Scientist: The target is a GatB/YqeY domain-containing protein from Tissierellia: MSLKERLMDDLKTSMKEKQTLRKNTITMLRSRIKQYEVDNRLTADDDLIMQMIQKEIKERNDTLDSLKGTDRAELIKDTEEEISYLSEYLPKQMDDDELNELVSAVVAEVGATSMKDMGAVMKLAKERSESRVDAKRLSEAVKAKLGSLK

The starting design is a 94-residue minibinder: SEEKEEEEEELKDLIKLAVKQARKLKEAIKELSKAKKKSKKAKKDKKKKKKKKAKKKEKKTRDEIKALLREIKYYAQNVIYLLHDIADRIRKLQ

Here is the predicted structure of the unmutated complex.
């Protein structure tokens, strides 16, 4: 089932169960996707939709940072809830323990001994991460592990 | 048909959401006016007192204005996206 199909199914469910904030969050995302498709004359695949969701979450986190210490408690709560709903369409992100275990396993499997093996380690680590870690965080973890082997 | 009924219900929901976003836009503009008054006062206090606390308070009012401008942009874009979607759906209904 594609993300576009999941979004439609979840919209229908949220309407039926009267989950108003969730319904509105999905509705706004679907309208943004539709406009992007029109402007660029394409059909959005899951990867593009995930990128758009990640951008929406980032913008909401930036808003939360700006609202710290303000009397906008209801907006803060709603924004946190919206992030929660949007995050359901992304894989659960690895914590530091999971990431370190992944990197160690990949380094061992590749037989990596130094930074010259960075490319091979990154390629396999990305595949095994299943999109549960961003590229920068993964790169930093691999560099740290390979650097420790020096 | 069942497909027609779903499309009509979605159109009604889009319209309700557009109205809600327009209302939130109006509210955010009102809050921006209040925040600008706070920032003007905080700038005077920072200049007069020259304390670390007064400097930090002034920066916080500037950050609040930035957040409100992001909200206004967000709600305005939402209204635009929803109106485009509504217009497109109405066109398909003839």
């Amino acid at each position: 089932m594609s993300l576009k199909e999941r979004l439609m199914d979840d919209l229908k469910t949220s309407m039926k169960e009267k989950q108003t904030l969730r319904k509105n969050t999905i509705t706004m995302l679907r309208s943004r996707i539709k406009q992007y498709e029109v402007d660029n004359r394409l059909t959005a695949d899951d990867d593009l939709i995930m990128q758009m969701i990640q951008k929406e979450i980032k913008e909401r986190n930036d808003t939360l940072d700006s609202l710290k210490g303000t009397d906008r408690a209801e907006l803060i709560k709603d924004t946190e809830e919206e992030i929660s709903y949007l995050s359901e369409y992304l894989p659960k992100q690895m914590d530091d323990d999971e990431l370190n275990e992944l990197v160690s396993a990949v380094v061992a499997e590749v037989g990596a001994t130094s930074m010259k093996d960075m490319g091979a380690v990154m390629k396999l680590a990305k595949e095994r991460s299943e999109s549960r870690v961003d590229a920068k965080r993964l790169s930093e973890a691999v560099k740290a592990k390979l650097g420790s082997l020096k | 048909s069942e497909e027609k009924e779903e499309e009509e219900e979605e159109l009604k929901d889009l319209i309700k959401l557009a109205v809600k976003q327009a209302r939130k836009l109006k509210e955010a503009i009102k809050e921006l006016s209040k925040a600008k008054k706070k920032s003007k006062k905080a700038k005077k206090d920072k200049k007069k007192k020259k304390k670390k606390k007064a400097k930090k308070k002034e920066k916080k009012t500037r950050d609040e204005i930035k957040a409100l401008l992001r909200e206004i942009k967000y709600y305005a874009q939402n209204v635009i996206y929803l109106l485009h979607d509504i217009a497109d759906r109405i066109r398909k209904l003839q």

How does it sit?

Colleague: The structures and binding effects are all computed estimates that experiments would have to confirm. On the binder's first helix, D13 forms a salt bridge with target K23, and L17 rests against target N24 and T27. The second helix supplies most contacts: R70 and E71 pair with target D62 and R72; Y74, N78, Y81 and L82 cover the area around target M28 and R32; and D85 reaches target S31 and K34.

Scientist: After R70N and D85Y, does the binder bind more or less avidly?

Colleague: Less avidly, the prediction suggests. R70 has a salt bridge to target D62 and a hydrogen bond to the backbone of target E59, whereas asparagine only grazes target S66. Tyrosine at 85 lies against target S31 and K34 without aspartate's hydrogen bond and salt bridge. Either loss could be responsible.

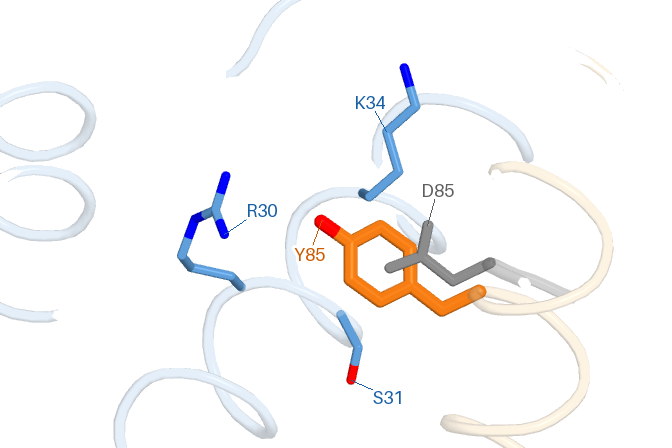
D85Y beside target R30, S31 and K34, with the old side chain gray, the new one orange and target residues blue. Here and below, any dashes link polar atoms that lie close in one sampled model; the text counts only contacts that most of the models share.

Scientist: Does L17W represent an improvement in binding?

Colleague: No, a predicted regression. Leucine touches target N24 and T27, while tryptophan keeps only N24. Contacts appear elsewhere, including binder E10 against target M15, so the bulky ring may shift how the binder sits.

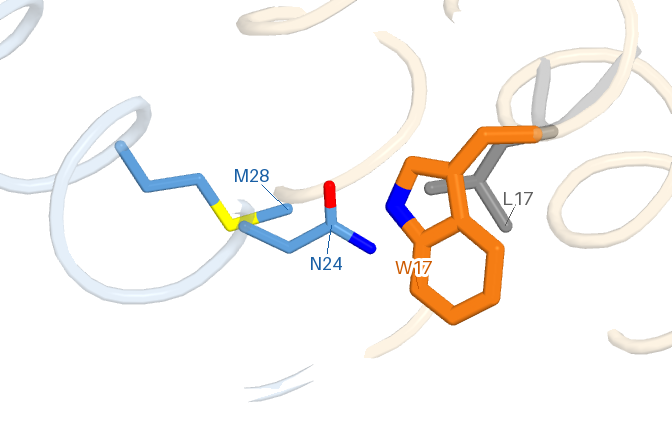
L17W near target N24 and M28, with the old binder laid onto the new pose.

Scientist: Say what D85S does to the interaction.

Colleague: It loosens the modelled interaction. Serine is short and uncharged, so it scarcely reaches target S31 and cannot form the salt bridge with target K34. This single change suggests that the aspartate's polar bonds matter.

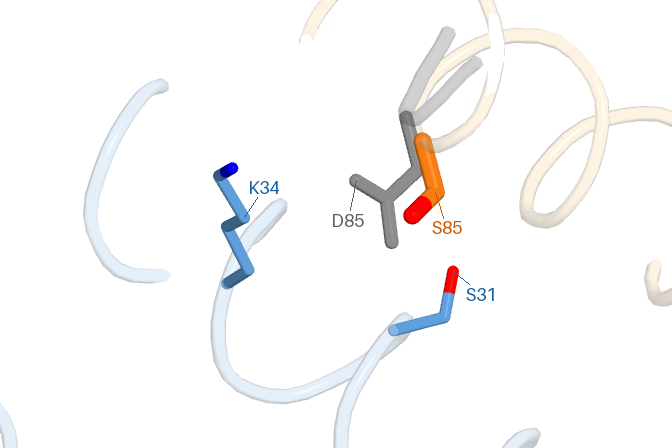
D85S with target S31 and K34.

Scientist: Assess whether a candidate with K16D and E31F is likely to gain or lose affinity.

Colleague: It is predicted to gain affinity, and becomes the parent, the design that further changes build on. On the first helix, position 16 has no steady target contact either way. E31 has none either, but phenylalanine settles against target R72, and aromatic rings often suit arginine's flat, charged end. That may explain the gain, though the two changes aren't separated.

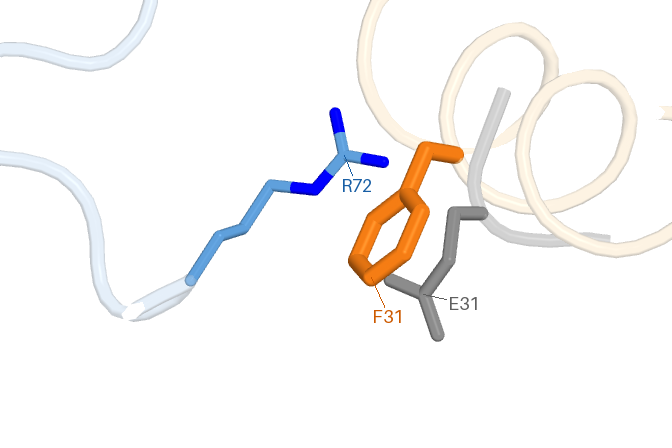
E31F with target R72.

Scientist: With R70H and Y75A, is binding more or less avid?

Colleague: Apparently neither; predicted binding looks unchanged, and the parent stays. Histidine trades arginine's contacts with target D62 for a hydrogen bond to target E59, which may compensate. Alanine gives up only tyrosine's faint contact with target L75.

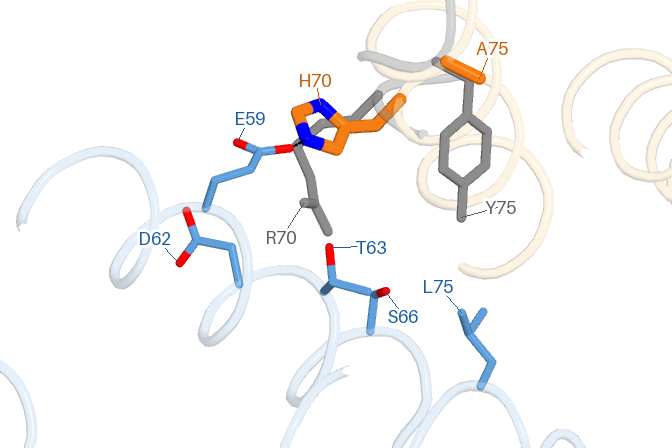
R70H and Y75A among target E59, D62, T63, S66 and L75.

Scientist: Do R70Y, E71K and Y75F improve binding?

Colleague: No, the computed result is a step back. Reversing the charge at 71 replaces the salt bridge to target R72 with one to target E59, plus a hydrogen bond to target T63. Binder F31 also loses target R72. Y70 leaves target D62 for E59, and F75 has no steady contact. Disruption around target R72 is a plausible cause.

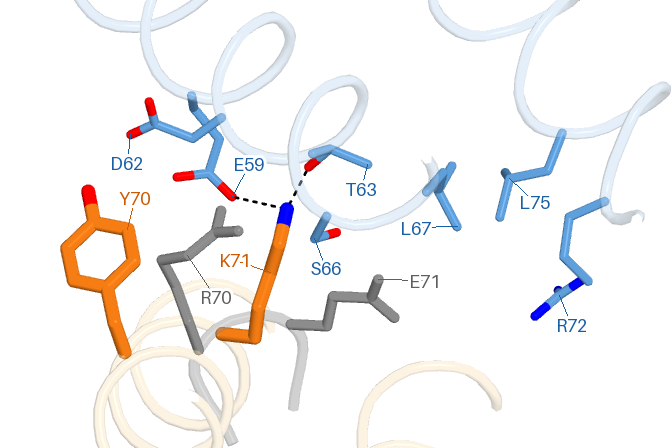
E71K and R70Y among target E59, D62, T63 and R72.

Scientist: What do L68V, E71Y and Y74F do to the interaction?

Colleague: They are expected to loosen it. Y71 nestles against target T63, L67 and L75 and hydrogen-bonds to target T79, but the salt bridge with target R72 is gone. F74, lacking a hydroxyl, loses hydrogen bonds to target E56 and R60, and V68 loses a glancing contact with target R72. The added packing apparently doesn't repay the losses.

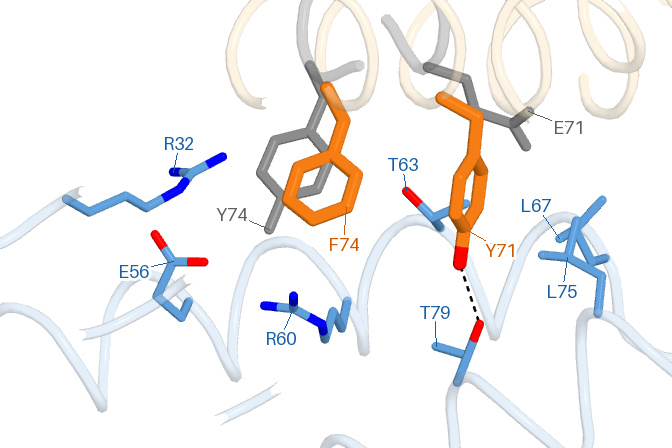
E71Y and Y74F among target R32, E56, R60, T63, L67, L75 and T79.

Scientist: Is affinity likely to rise or fall with F31N and L82I?

Colleague: It is predicted to fall. Asparagine gives up the ring's contact with target R72. Isoleucine still meets target M28, as leucine does, but neighbouring binder Y81 loses its contact with that methionine. The missing ring or the altered branching could each contribute.

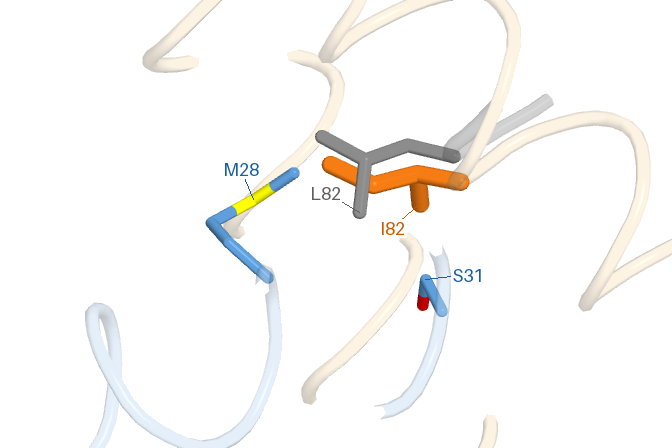
L82I with target M28 and S31.

Scientist: After L82K and D85Y, does it bind more or less avidly?

Colleague: Far less avidly, by prediction. The binder can't be placed reliably, so there are no new contacts to read. Presumably a charged lysine suits the nonpolar target M28 poorly, while tyrosine again removes aspartate's bonds to target S31 and K34.

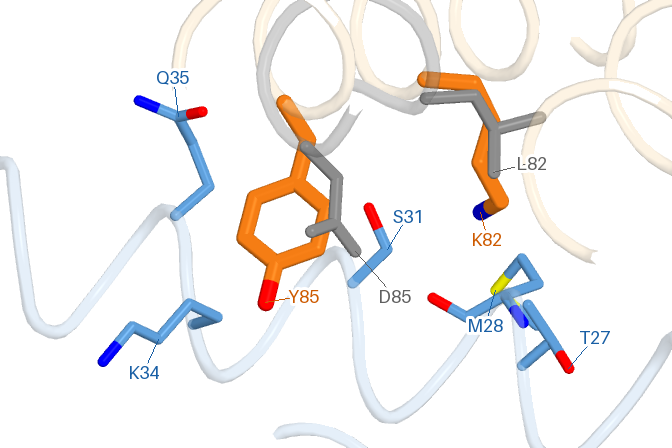
L82K and D85Y with target T27, M28, S31, K34 and Q35.

Scientist: Is Y74N an improvement in binding?

Colleague: Yes, a predicted improvement, and it joins the parent. Tyrosine lies against target R32 and E59 and hydrogen-bonds to target E56 and R60; asparagine merely brushes target T63. Binder F31 also loses target R72, so these contacts don't explain the gain. Perhaps the smaller residue lets the first helix settle differently, since binder E6 gains a salt bridge to target K12 and binder D13 reaches target M15 and T27.

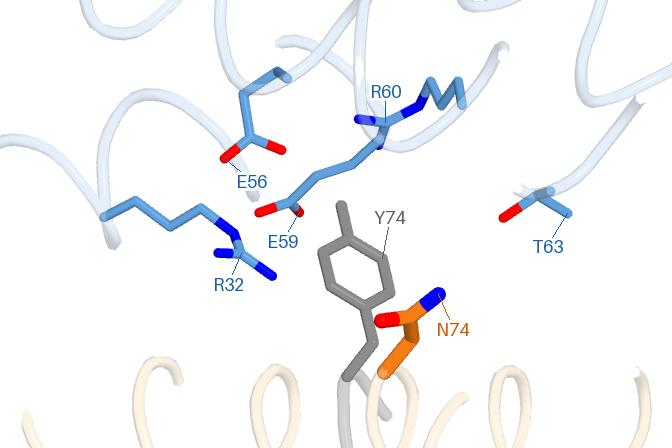
Y74N among target R32, E56, E59, R60 and T63.

Scientist: Tell me what I15K and E71D do to the interaction.

Colleague: They weaken it in the prediction. Position 15 has no steady target contact before or after. Aspartate keeps the charge at 71 but is one carbon shorter, losing the salt bridge to target R72 and the contact with target L75, and only skimming target T63. Reach seems to matter, although lysine at 15 could also disturb the binder's own packing.

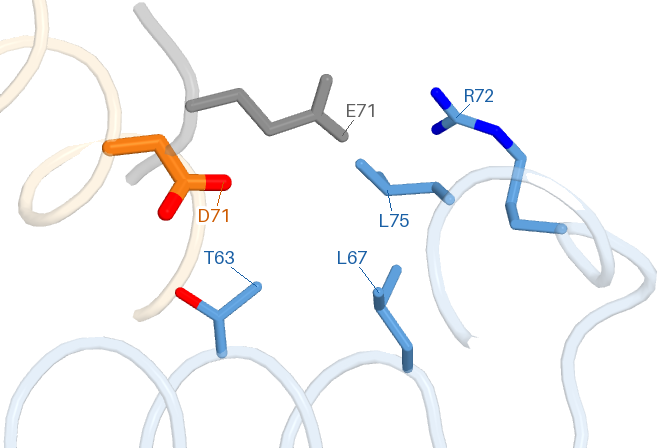
E71D with target T63, L67, R72 and L75.

Scientist: Would a candidate with D63N, A67G and Y81I gain or lose affinity?

Colleague: It is expected to gain, and all three changes enter the parent. Isoleucine keeps tyrosine's contacts with target M28, R32 and Q35 and adds target S31, so a compact nonpolar side chain may fit this helix face better. Positions 63 and 67 both ease away from target S66, and binder F31 regains target R72. No one change can take the credit.

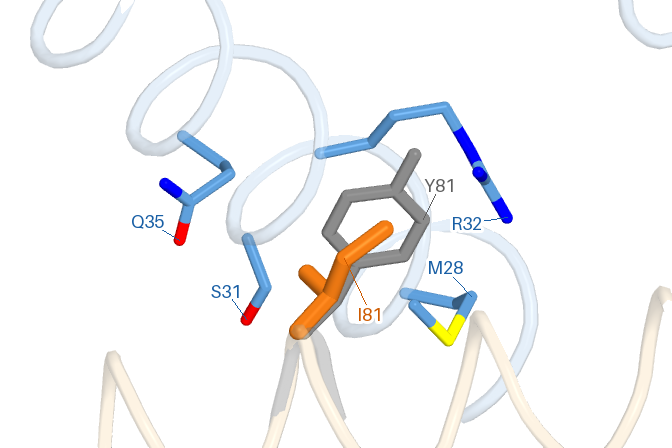
Y81I with target M28, S31, R32 and Q35.

Scientist: Does K60M make binding more or less avid?

Colleague: Neither, it seems; computed binding is about level, so the parent stays. Lysine only grazes G69 in a target loop, and methionine finds no steady partner, leaving little to lose or gain.

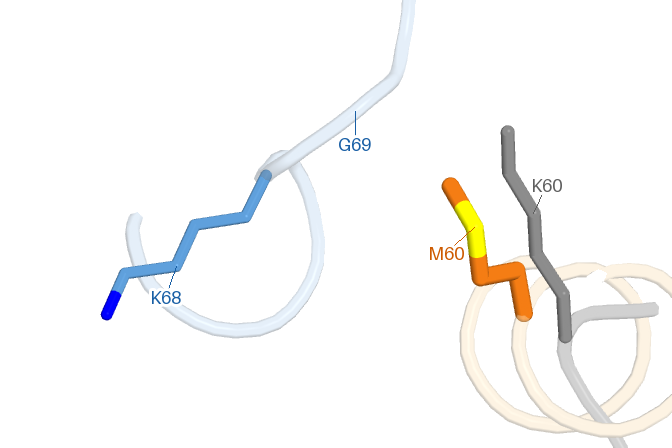
K60M near target K68 and G69.

Scientist: Does pairing D13A with K60M improve binding?

Colleague: No; modelled binding is neither better nor worse. Alanine loses the salt bridge to target K23 and lightly touches target M15 and T27, while M60 again has no partner. That bridge may be dispensable, or offset by new contacts from binder E10 to target M8 and binder E64 to target T70.

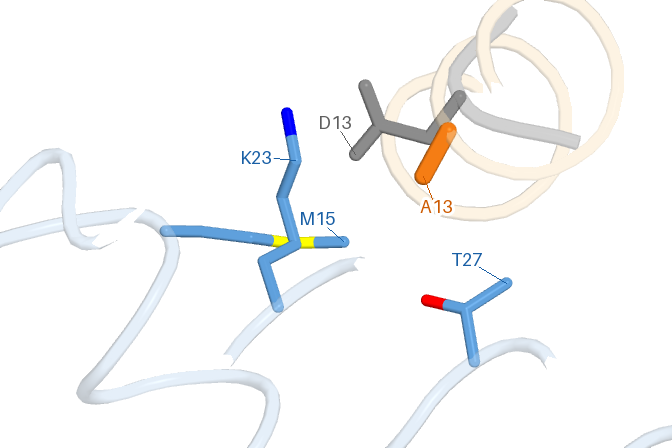
D13A with target M15, K23 and T27.

Scientist: Say what L17I, F31N and N78T do to the interaction.

Colleague: They loosen it greatly, according to the prediction. I17 keeps leucine's contacts with target N24, T27 and M28, and T78 still touches target M28 and hydrogen-bonds to target R32. But N31 hardly reaches target R72, and binder I81 and L82 both lose target M28. Isoleucine and threonine branch close to the backbone and may unsettle that packing, though the cause isn't isolated.

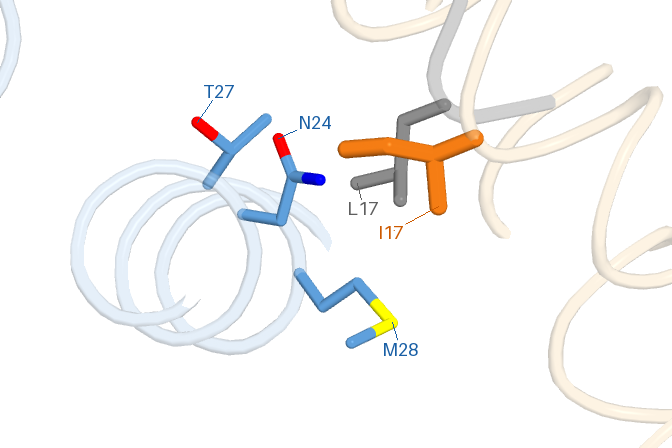
L17I with target N24, T27 and M28.

Scientist: Assess whether L17A is likely to gain or lose affinity.

Colleague: Likely neither; predicted affinity holds, and the parent keeps leucine. Alanine retains target T27 but loses target N24 and M28, while binder D13 picks up target M15 and T27, perhaps compensating. Position 17 seems to tolerate shrinking better than added bulk.

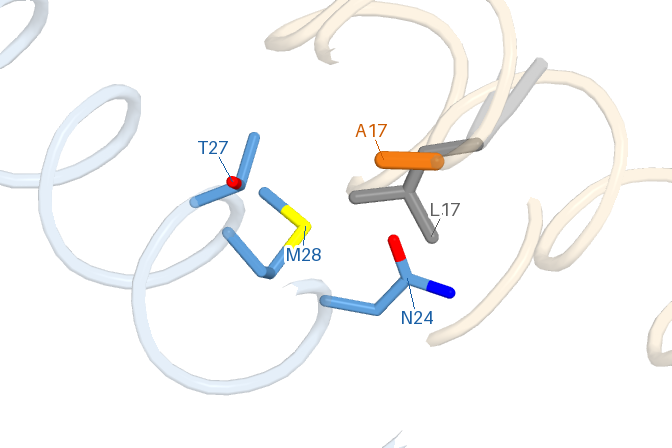
L17A with target N24, T27 and M28.

Scientist: After K24R, K60M and R70K, does it bind more or less avidly?

Colleague: Predicted binding looks unchanged, so none is kept. Position 24 goes from no steady contact to a salt bridge with target D78. K70 forms another with target D62, which the parent's arginine simply rests against, and M60 stays unengaged. Surface salt bridges compete with water, which may be why these bring no evident gain.

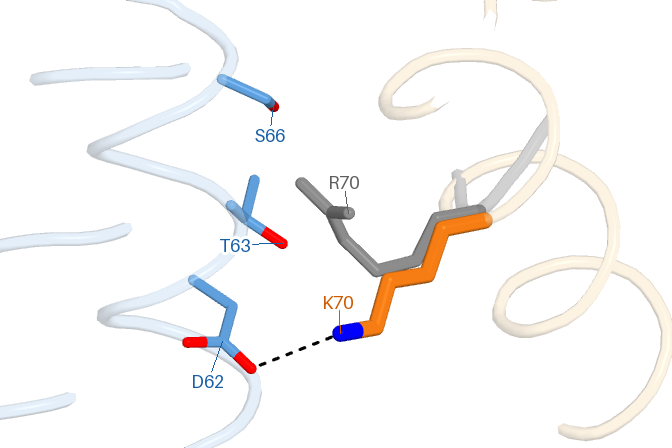
R70K with target D62, T63 and S66.

Scientist: Does E9A represent an improvement?

Colleague: No; it is computed to bind about as well as the parent. Glutamate lies against target M15, which alanine scarcely reaches. Binder D13 gains contact with that methionine and a hydrogen bond to target T27, possibly filling in.

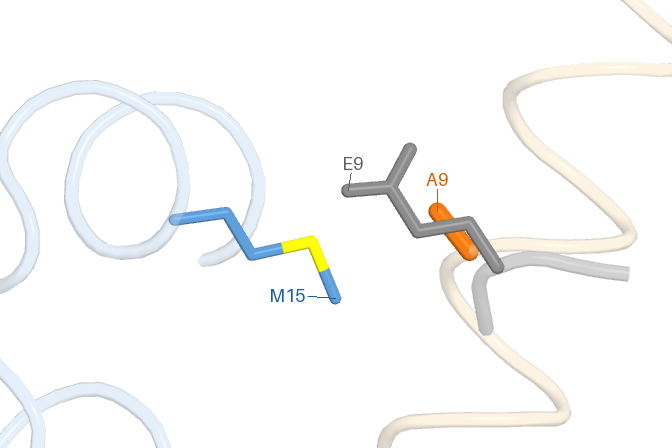
E9A with target M15.

Scientist: Which design comes out best overall?

Colleague: The one carrying K16D, E31F, D63N, A67G, Y74N and Y81I. It is predicted to bind far better than the start, with a confidently modelled interface: SEEKEEEEEELKDLIDLAVKQARKLKEAIKFLSKAKKKSKKAKKDKKKKKKKKAKKKEKKTRNEIKGLLREIKNYAQNVIILLHDIADRIRKLQ

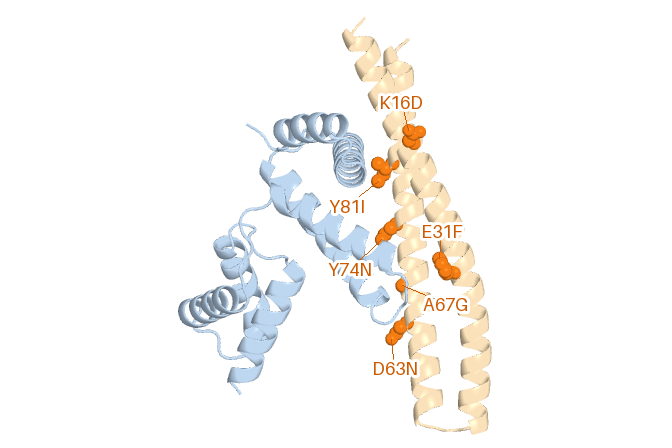
The whole final complex, with the target pale blue, the binder pale orange and side chains that differ from the start as orange spheres.

Scientist: What does this target want from a binder?

Colleague: The predictions favor nonpolar packing around target M28, supplied by binder L17, I81 and L82, with binder N78 and H84 hydrogen-bonding to target R32 and Q35. They favor an acid on either side of that patch: aspartate at 85 for target S31 and K34, and glutamate at 71, long enough to reach target R72. Phenylalanine at 31 appears to suit that same arginine, though it never changes alone. At 74, the smaller asparagine is preferred to tyrosine.

They disfavor replacing either acid or putting tryptophan at 17. The largest predicted losses come from combined changes that put lysine at 82 or pull the binder's packing off target M28. Binder positions 9, 13, 60 and 70 tolerate some substitution, and extra salt bridges or contacts don't in themselves mean better predicted binding.